# A nanobody against the strands of ATP synthase subunit epsilon

Let's begin with an isoleucine. It lay on a strand of our target, the epsilon subunit of ATP synthase F1 from the Bacteroidota/Chlorobiota group, and all three binding loops (CDRs) of the starting nanobody met over it. Nothing here was measured in the laboratory; structures and binding effects alike were computed.

The target sequence: MNIEILTLEKKILSIEAKSVIVPGKNGKFEMLNNHAPIISILDKGTIKVTDINKKEQFVDILGGSIEMFNNKITILAETE

The starting nanobody: EVQLVESGGGVVQPGGSLRLSCAASGFTVSEAIMYWYRQAAGIERELIASIFLAGYAAYVDSVKGRFTISRDNSENTMYLQMNSLRAEDTGLYYCASLFRLASNPGLARYYWGQGTLVTVSS

A model of the two together, with the target as the first chain:
Amino acid sequence: MNIEILTLEKKILSIEAKSVIVPGKNGKFEMLNNHAPIISILDKGTIKVTDINKKEQFVDILGGSIEMFNNKITILAETE
Amino acid sequence: EVQLVESGGGVVQPGGSLRLSCAASGFTVSEAIMYWYRQAAGIERELIASIFLAGYAAYVDSVKGRFTISRDNSENTMYLQMNSLRAEDTGLYYCASLFRLASNPGLARYYWGQGTLVTVSS
């Protein structure tokens, strides 16, 4: 699946990933390939992205939103 | 029923100022991520400012330092103060909100205002 993590100022990450784990209201949850379309609000915490080569990347956020549609994930976040 | 009602658009000369308002009903602005978008002729709608749940504000480079997003919880209203306006700021300005569903807070829903027109005369 394709994932983009953005702020209003820049693109933090744009890769093909096998999974992403995000900090939701009731804890972390994982987005996998072919997940049903959703929109959710993310709390302060860490996003974990696992790419197709099983490499992990981490992005700390102060909050944001996540949208999934047509196997594309877009996260709009504030960092720092 | 959720409603967002923008106001404050109009015609202004370059270098001028406007304050847009987005009055909200059906939800509390402090429990939402609130947004300003604009759409110029021939261009896709672009996100220009956000205010996050904790009150952090973020802006695109083209408006940073000139525009200020804020919210007033007692009036349940979001504002966009636009200073030093330029011709390229002309467009239709929309507010939007994203807030958690009461029935399932793991999900959220977008709501949109109708837009208010800002024209910066050349």

Counting sequentially along each chain, rather than by an antibody scheme, that isoleucine was the target's Ile41. Each variant was made from, and compared with, the best design so far, which I'll call the current lead.

## CDR3 and the base of CDR2

The first variant combined Phe99Trp and Tyr110His in CDR3. Phe99 had only grazed the target's Ile41, while Tyr110 had rested on target Ile39 and hydrogen-bonded to Glu67. Taken as a whole, the variant was predicted to bind less tightly, and the start remained the current lead. No reliable binding arrangement emerged, and neither substitution could be blamed individually.

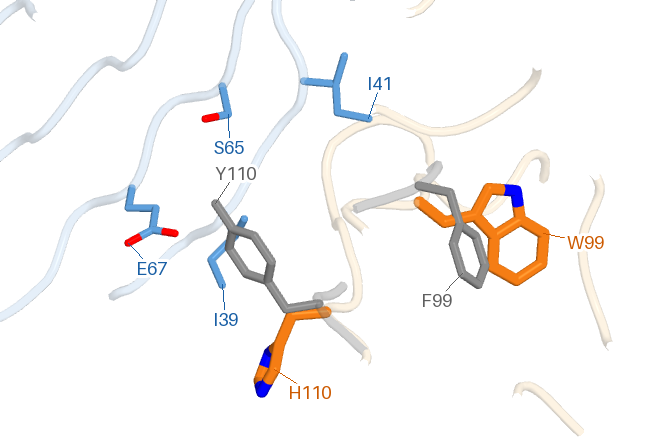
Phe99Trp and Tyr110His overlaid on the earlier design's pose, with old side chains gray, new ones orange, and target Ile39, Ile41, Ser65 and Glu67 blue. In every panel, a dashed line is a polar contact in that particular model; the text goes by what most predictions agree on, which may be fewer bonds.

Ser50Pro changed a CDR2 serine that had brushed the target's Leu8. The prediction flagged little change in affinity, so serine stayed. Proline settled against Leu8 and binder Tyr56 reached target Glu78, but binder Leu47 and Phe52 lost touch with target Leu76 and Gly63, respectively. Perhaps the gains and losses cancelled.

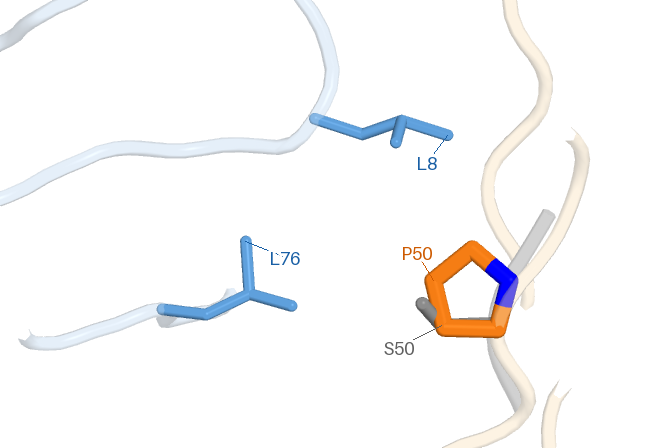
Ser50Pro beside target Leu8 and Leu76.

Tyr110Arg replaced the tyrosine that had lain against the target's Ile39 and hydrogen-bonded to Glu67. In terms of predicted binding, this variant was greatly improved, and it became the current lead. Arginine gave up the Ile39 contact and formed a salt bridge with Glu67. A positive charge probably suited that carboxylate better than a neutral hydroxyl had.

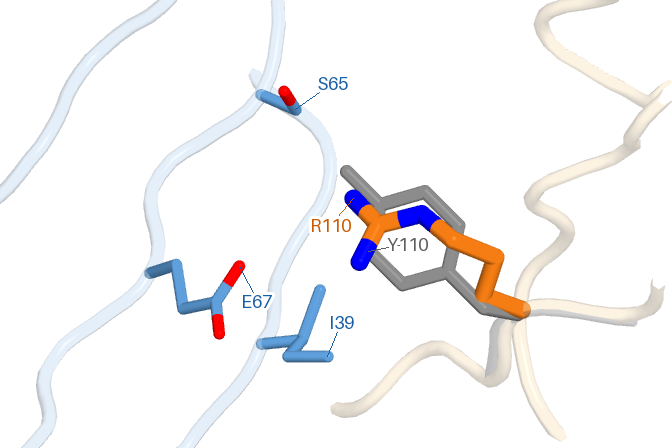
Tyr110Arg with target Ile39, Ser65 and Glu67.

Gly106Leu added a side chain where CDR3's backbone had hydrogen-bonded to the target's Ser40. With it installed, the nanobody was expected to be an inferior binder, and the variant was set aside. The hydrogen bond survived, leucine added no contact, and binder Phe52 slipped off target Gly63. Those small shifts offered no clear explanation.

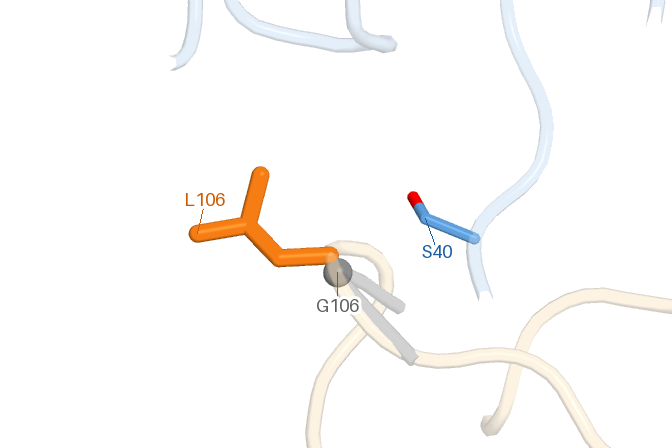
Gly106Leu next to target Ser40.

Ala57Tyr and Arg100Asp came together. Ala57 had skimmed the target's Glu78. Arg100 had leaned on target Lys25 and Ile41, hydrogen-bonded to the Ile41 backbone and formed a salt bridge with Asp43. Taken together, the substitutions were predicted to make binding far weaker, and both were dropped. The complex could not be modelled with confidence. A short acid facing Asp43 was a plausible cause, though the new tyrosine may have contributed.

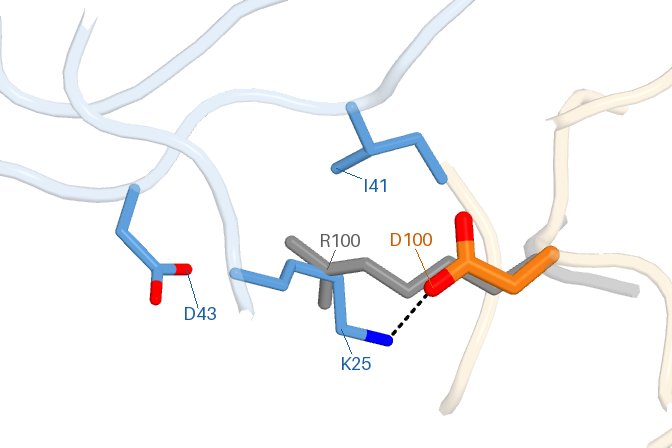
Arg100Asp with target Lys25, Ile41 and Asp43.

Ser50Leu enlarged the serine that, in the current lead, sat against the target's Leu8. The prediction flagged a loss of affinity, and the lead held. Leucine also touched Leu8, while binder Ile33 lost its packing against target Gly64, and binder Ala108 against target Ile39. In this background, the extra bulk may have nudged other parts of the interface.

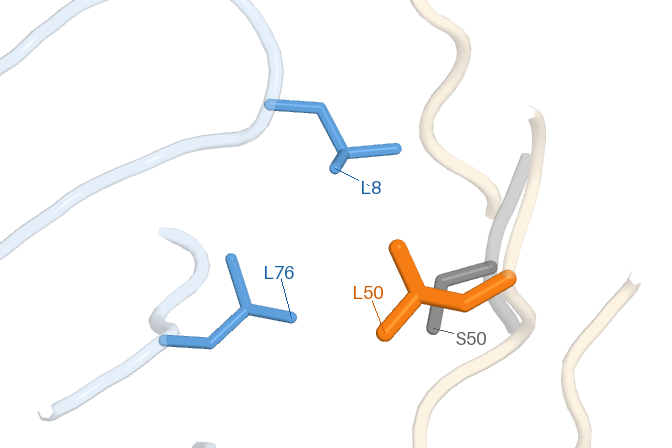
Ser50Leu beside target Leu8 and Leu76.

## CDR2 and its neighbouring loops

Ala54Ser altered a CDR2 residue that had made no consistent contact with the target. As for binding, the variant was computed to be improved, and it took over as the current lead. The new hydroxyl hydrogen-bonded to target Glu78. Binder Tyr56 traded target Leu62 for Glu80, while binder Phe52 and Leu53 eased away from target Gly63 and Ile41. Giving an acidic side chain a hydrogen-bond donor likely outweighed those losses.

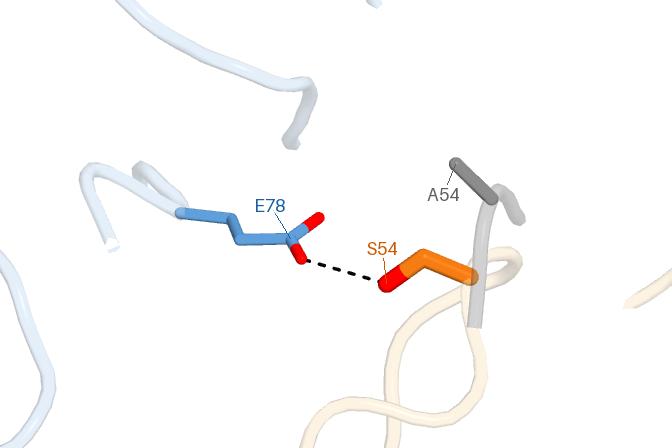
Ala54Ser with target Glu78.

Ser50Leu and Gly106Leu then appeared as a pair. The serine had touched the target's Leu8, and the glycine backbone had bonded to its Ser40. With both installed, the nanobody was predicted to be a superior binder, and it became the current lead. Both contacts persisted, and binder Tyr56 let go of target Glu80, none of which explained the gain. Notice that each leucine had fared worse alone, before Ser54 arrived. The reversal could have reflected the pairing, the new background, or both.

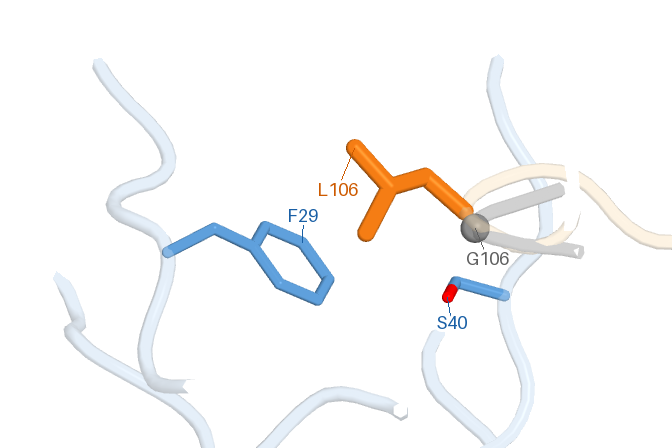
Gly106Leu with target Phe29 and Ser40.

Ile33Thr, in CDR1, replaced a side chain nestled against the target's Ile41 and Gly64. Taken alone, it was predicted to bind far less tightly than the current lead, so isoleucine stayed. Threonine held no lasting contact, although binder Arg110 now reached target Ile39. The smaller, more polar residue probably failed to cover this nonpolar patch.

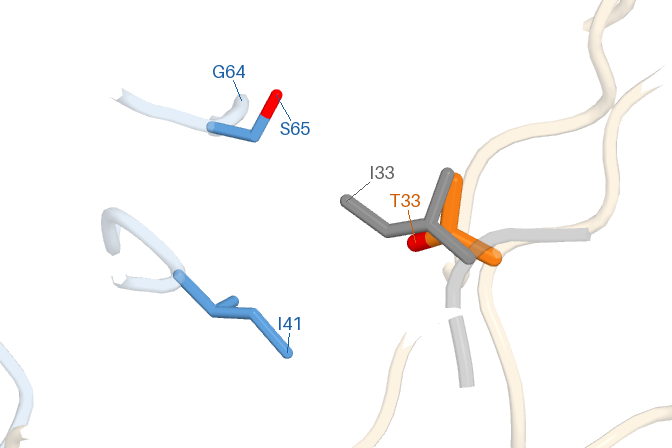
Ile33Thr with target Ile41, Gly64 and Ser65.

Leu50Asp and Leu53Gln changed two CDR2 leucines, the first resting on the target's Leu8 and the second just reaching its Ile41. The prediction flagged a large loss of affinity, and neither was kept. The new residues made much the same contacts, but binder Phe52 came away from target Ala77. Placing a charge against nonpolar Leu8 was probably costly, although its effect was not separated from the glutamine's.

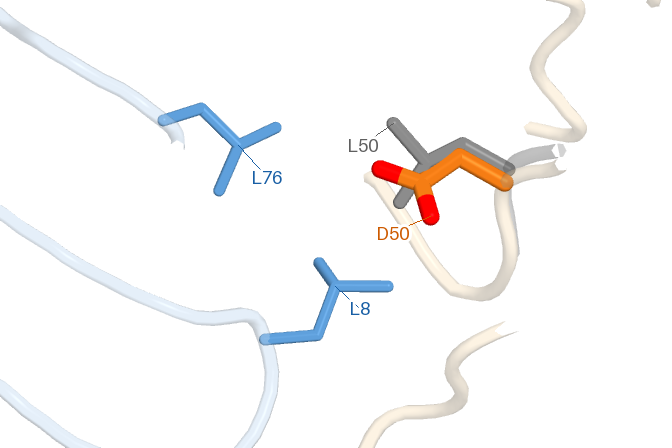
Leu50Asp beside target Leu8 and Leu76.

## The target's acidic C-terminus

Tyr56Phe removed the hydroxyl from a CDR2 ring that had lain against the target's Glu78. Binding-wise, the variant was predicted to be essentially unchanged, and tyrosine stayed. Phenylalanine touched both Glu78 and Glu80, suggesting that the hydroxyl had added little.

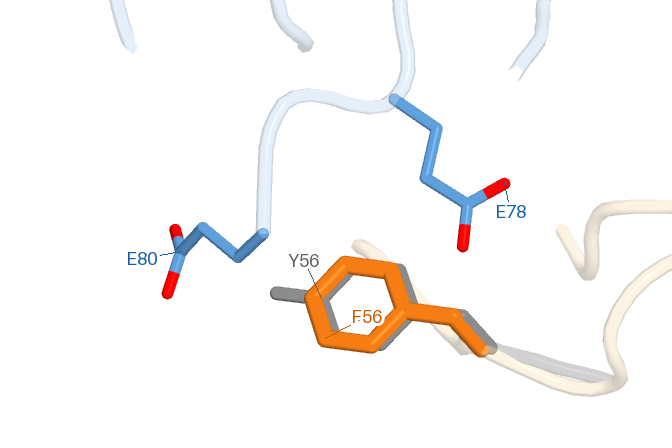
Tyr56Phe with target Glu78 and Glu80.

Tyr56Lys exchanged that same ring on target Glu78 for a flexible, positive side chain. With lysine installed, the nanobody was expected to be a roughly equivalent binder, and the current lead stood. Lysine lay along target Glu80 and hydrogen-bonded to its backbone, but formed no salt bridge. Apparently one modest contact had replaced another.

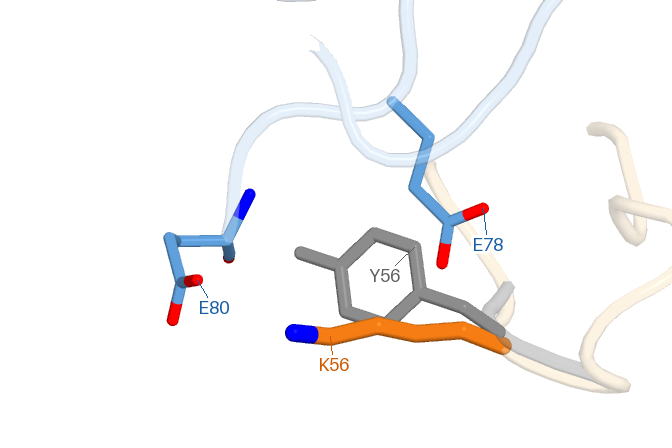
Tyr56Lys with target Glu78 and Glu80.

## Across the target's strands

Tyr35Phe came with Leu50Ile. Tyr35 had lightly touched the target's Ser65 and Leu76, and Leu50 had pressed on its Leu8. Taken as a pair, they were predicted to leave binding about as tight as before, and were not carried forward. Phenylalanine still grazed Leu76, isoleucine met both Leu8 and Leu76, and binder Tyr56 regained target Glu80. These conservative changes seemed tolerated, but the added contacts brought no evident benefit.

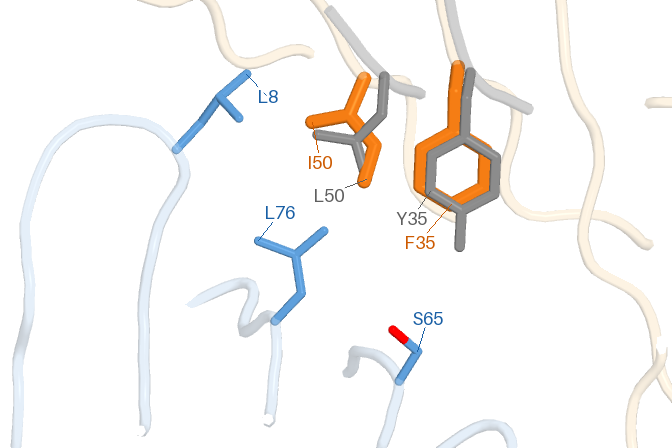
Tyr35Phe and Leu50Ile with target Leu8, Ser65 and Leu76.

Arg100Glu reversed the charge of the CDR3 residue that had paired with the target's Asp43, bonded to the Ile41 backbone, and lain against Ile41 and the similarly charged Lys25. The prediction flagged a steep fall in affinity, so arginine stayed. No dependable pose was found. Glutamate might have looked a good match for Lys25, but this result, like the variant containing Arg100Asp, suggested that Asp43 and the backbone bond mattered more.

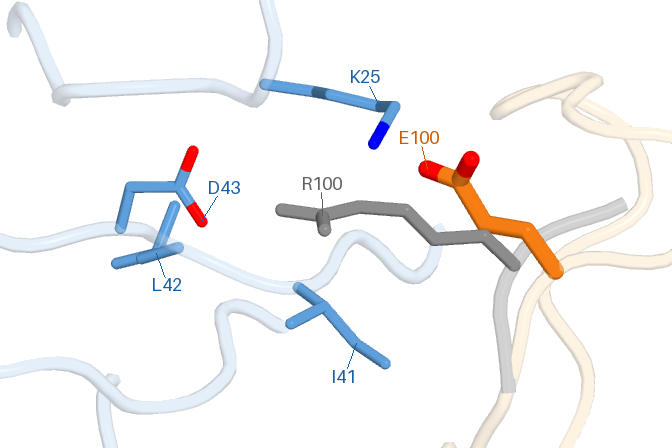
Arg100Glu overlaid on the earlier design's pose, with target Lys25, Ile41, Leu42 and Asp43.

Phe52Asp replaced the CDR2 ring that had covered the target's Gly64, Ala77 and Glu78. In terms of modelled binding, the variant was severely impaired, and it was discarded. Its placement on the target was uncertain. Glycine and alanine leave room for a flat ring, and aspartate probably both gave up that fit and brought a negative charge near Glu78.

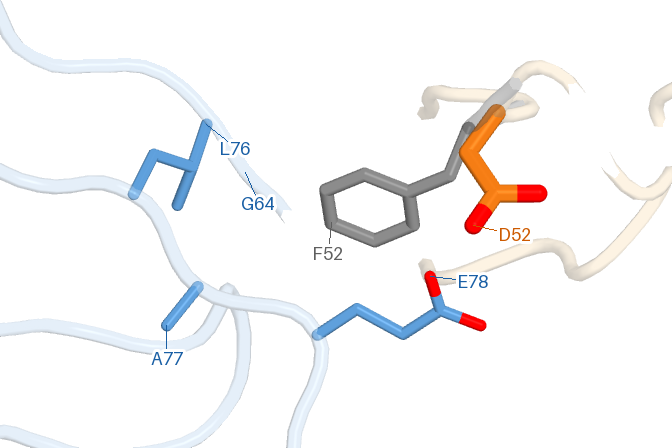
Phe52Asp overlaid on the earlier design's pose, with target Gly64, Leu76, Ala77 and Glu78.

Leu107Gly removed a CDR3 side chain that had rested on the target's Ile38. With glycine installed, the nanobody was predicted to be a poorer binder, and leucine stayed. Glycine made only a glancing contact with target Ile39. Lost hydrophobic packing, perhaps with a looser loop, was the likely reason.

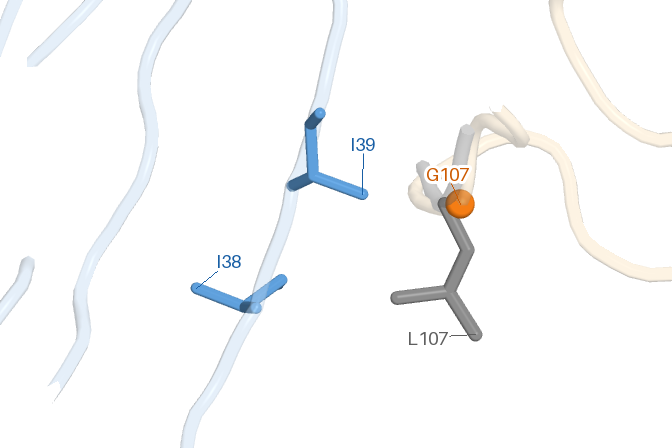
Leu107Gly with target Ile38 and Ile39.

## The interface as a whole

The best design overall carried Ser50Leu, Ala54Ser, Gly106Leu and Tyr110Arg. It was predicted to bind far better than the start, and its interface was modelled with confidence.

Its sequence: EVQLVESGGGVVQPGGSLRLSCAASGFTVSEAIMYWYRQAAGIERELIALIFLSGYAAYVDSVKGRFTISRDNSENTMYLQMNSLRAEDTGLYYCASLFRLASNPLLARRYWGQGTLVTVSS

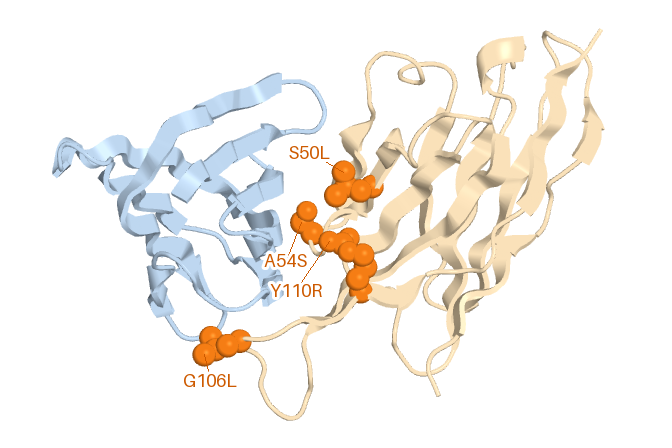
The final complex, with the target pale blue, the binder pale orange, and the side chains that differ from the start as orange spheres.

So what did this target want? The predictions favored hydrophobic cover for its strands: binder Ile33 on target Ile41 and Gly64, Phe52 over Gly64 and Ala77, and Leu107 on Ile38. Binder Leu98 and Ala108 also lay on target Ile39 and Ile41, with a backbone hydrogen bond from Ala108 to Ile39, though neither was varied.

Around that core, the predictions favored partners for the target's acids: binder Arg100 for Asp43, Arg110 for Glu67, and the Ser54 hydroxyl for Glu78. Binder position 56 accepted either an aromatic ring or lysine. Leucines at 50 and 106 were favored only when tried together with Ser54 present, so they are best treated as a set.

The predictions argued against acids at binder positions 52 and 100, and probably 50, and against trimming the nonpolar side chains at 33 and 107. They favored a binder that kept the strands covered and met the surrounding acids with well-placed positive charges and hydrogen-bond donors.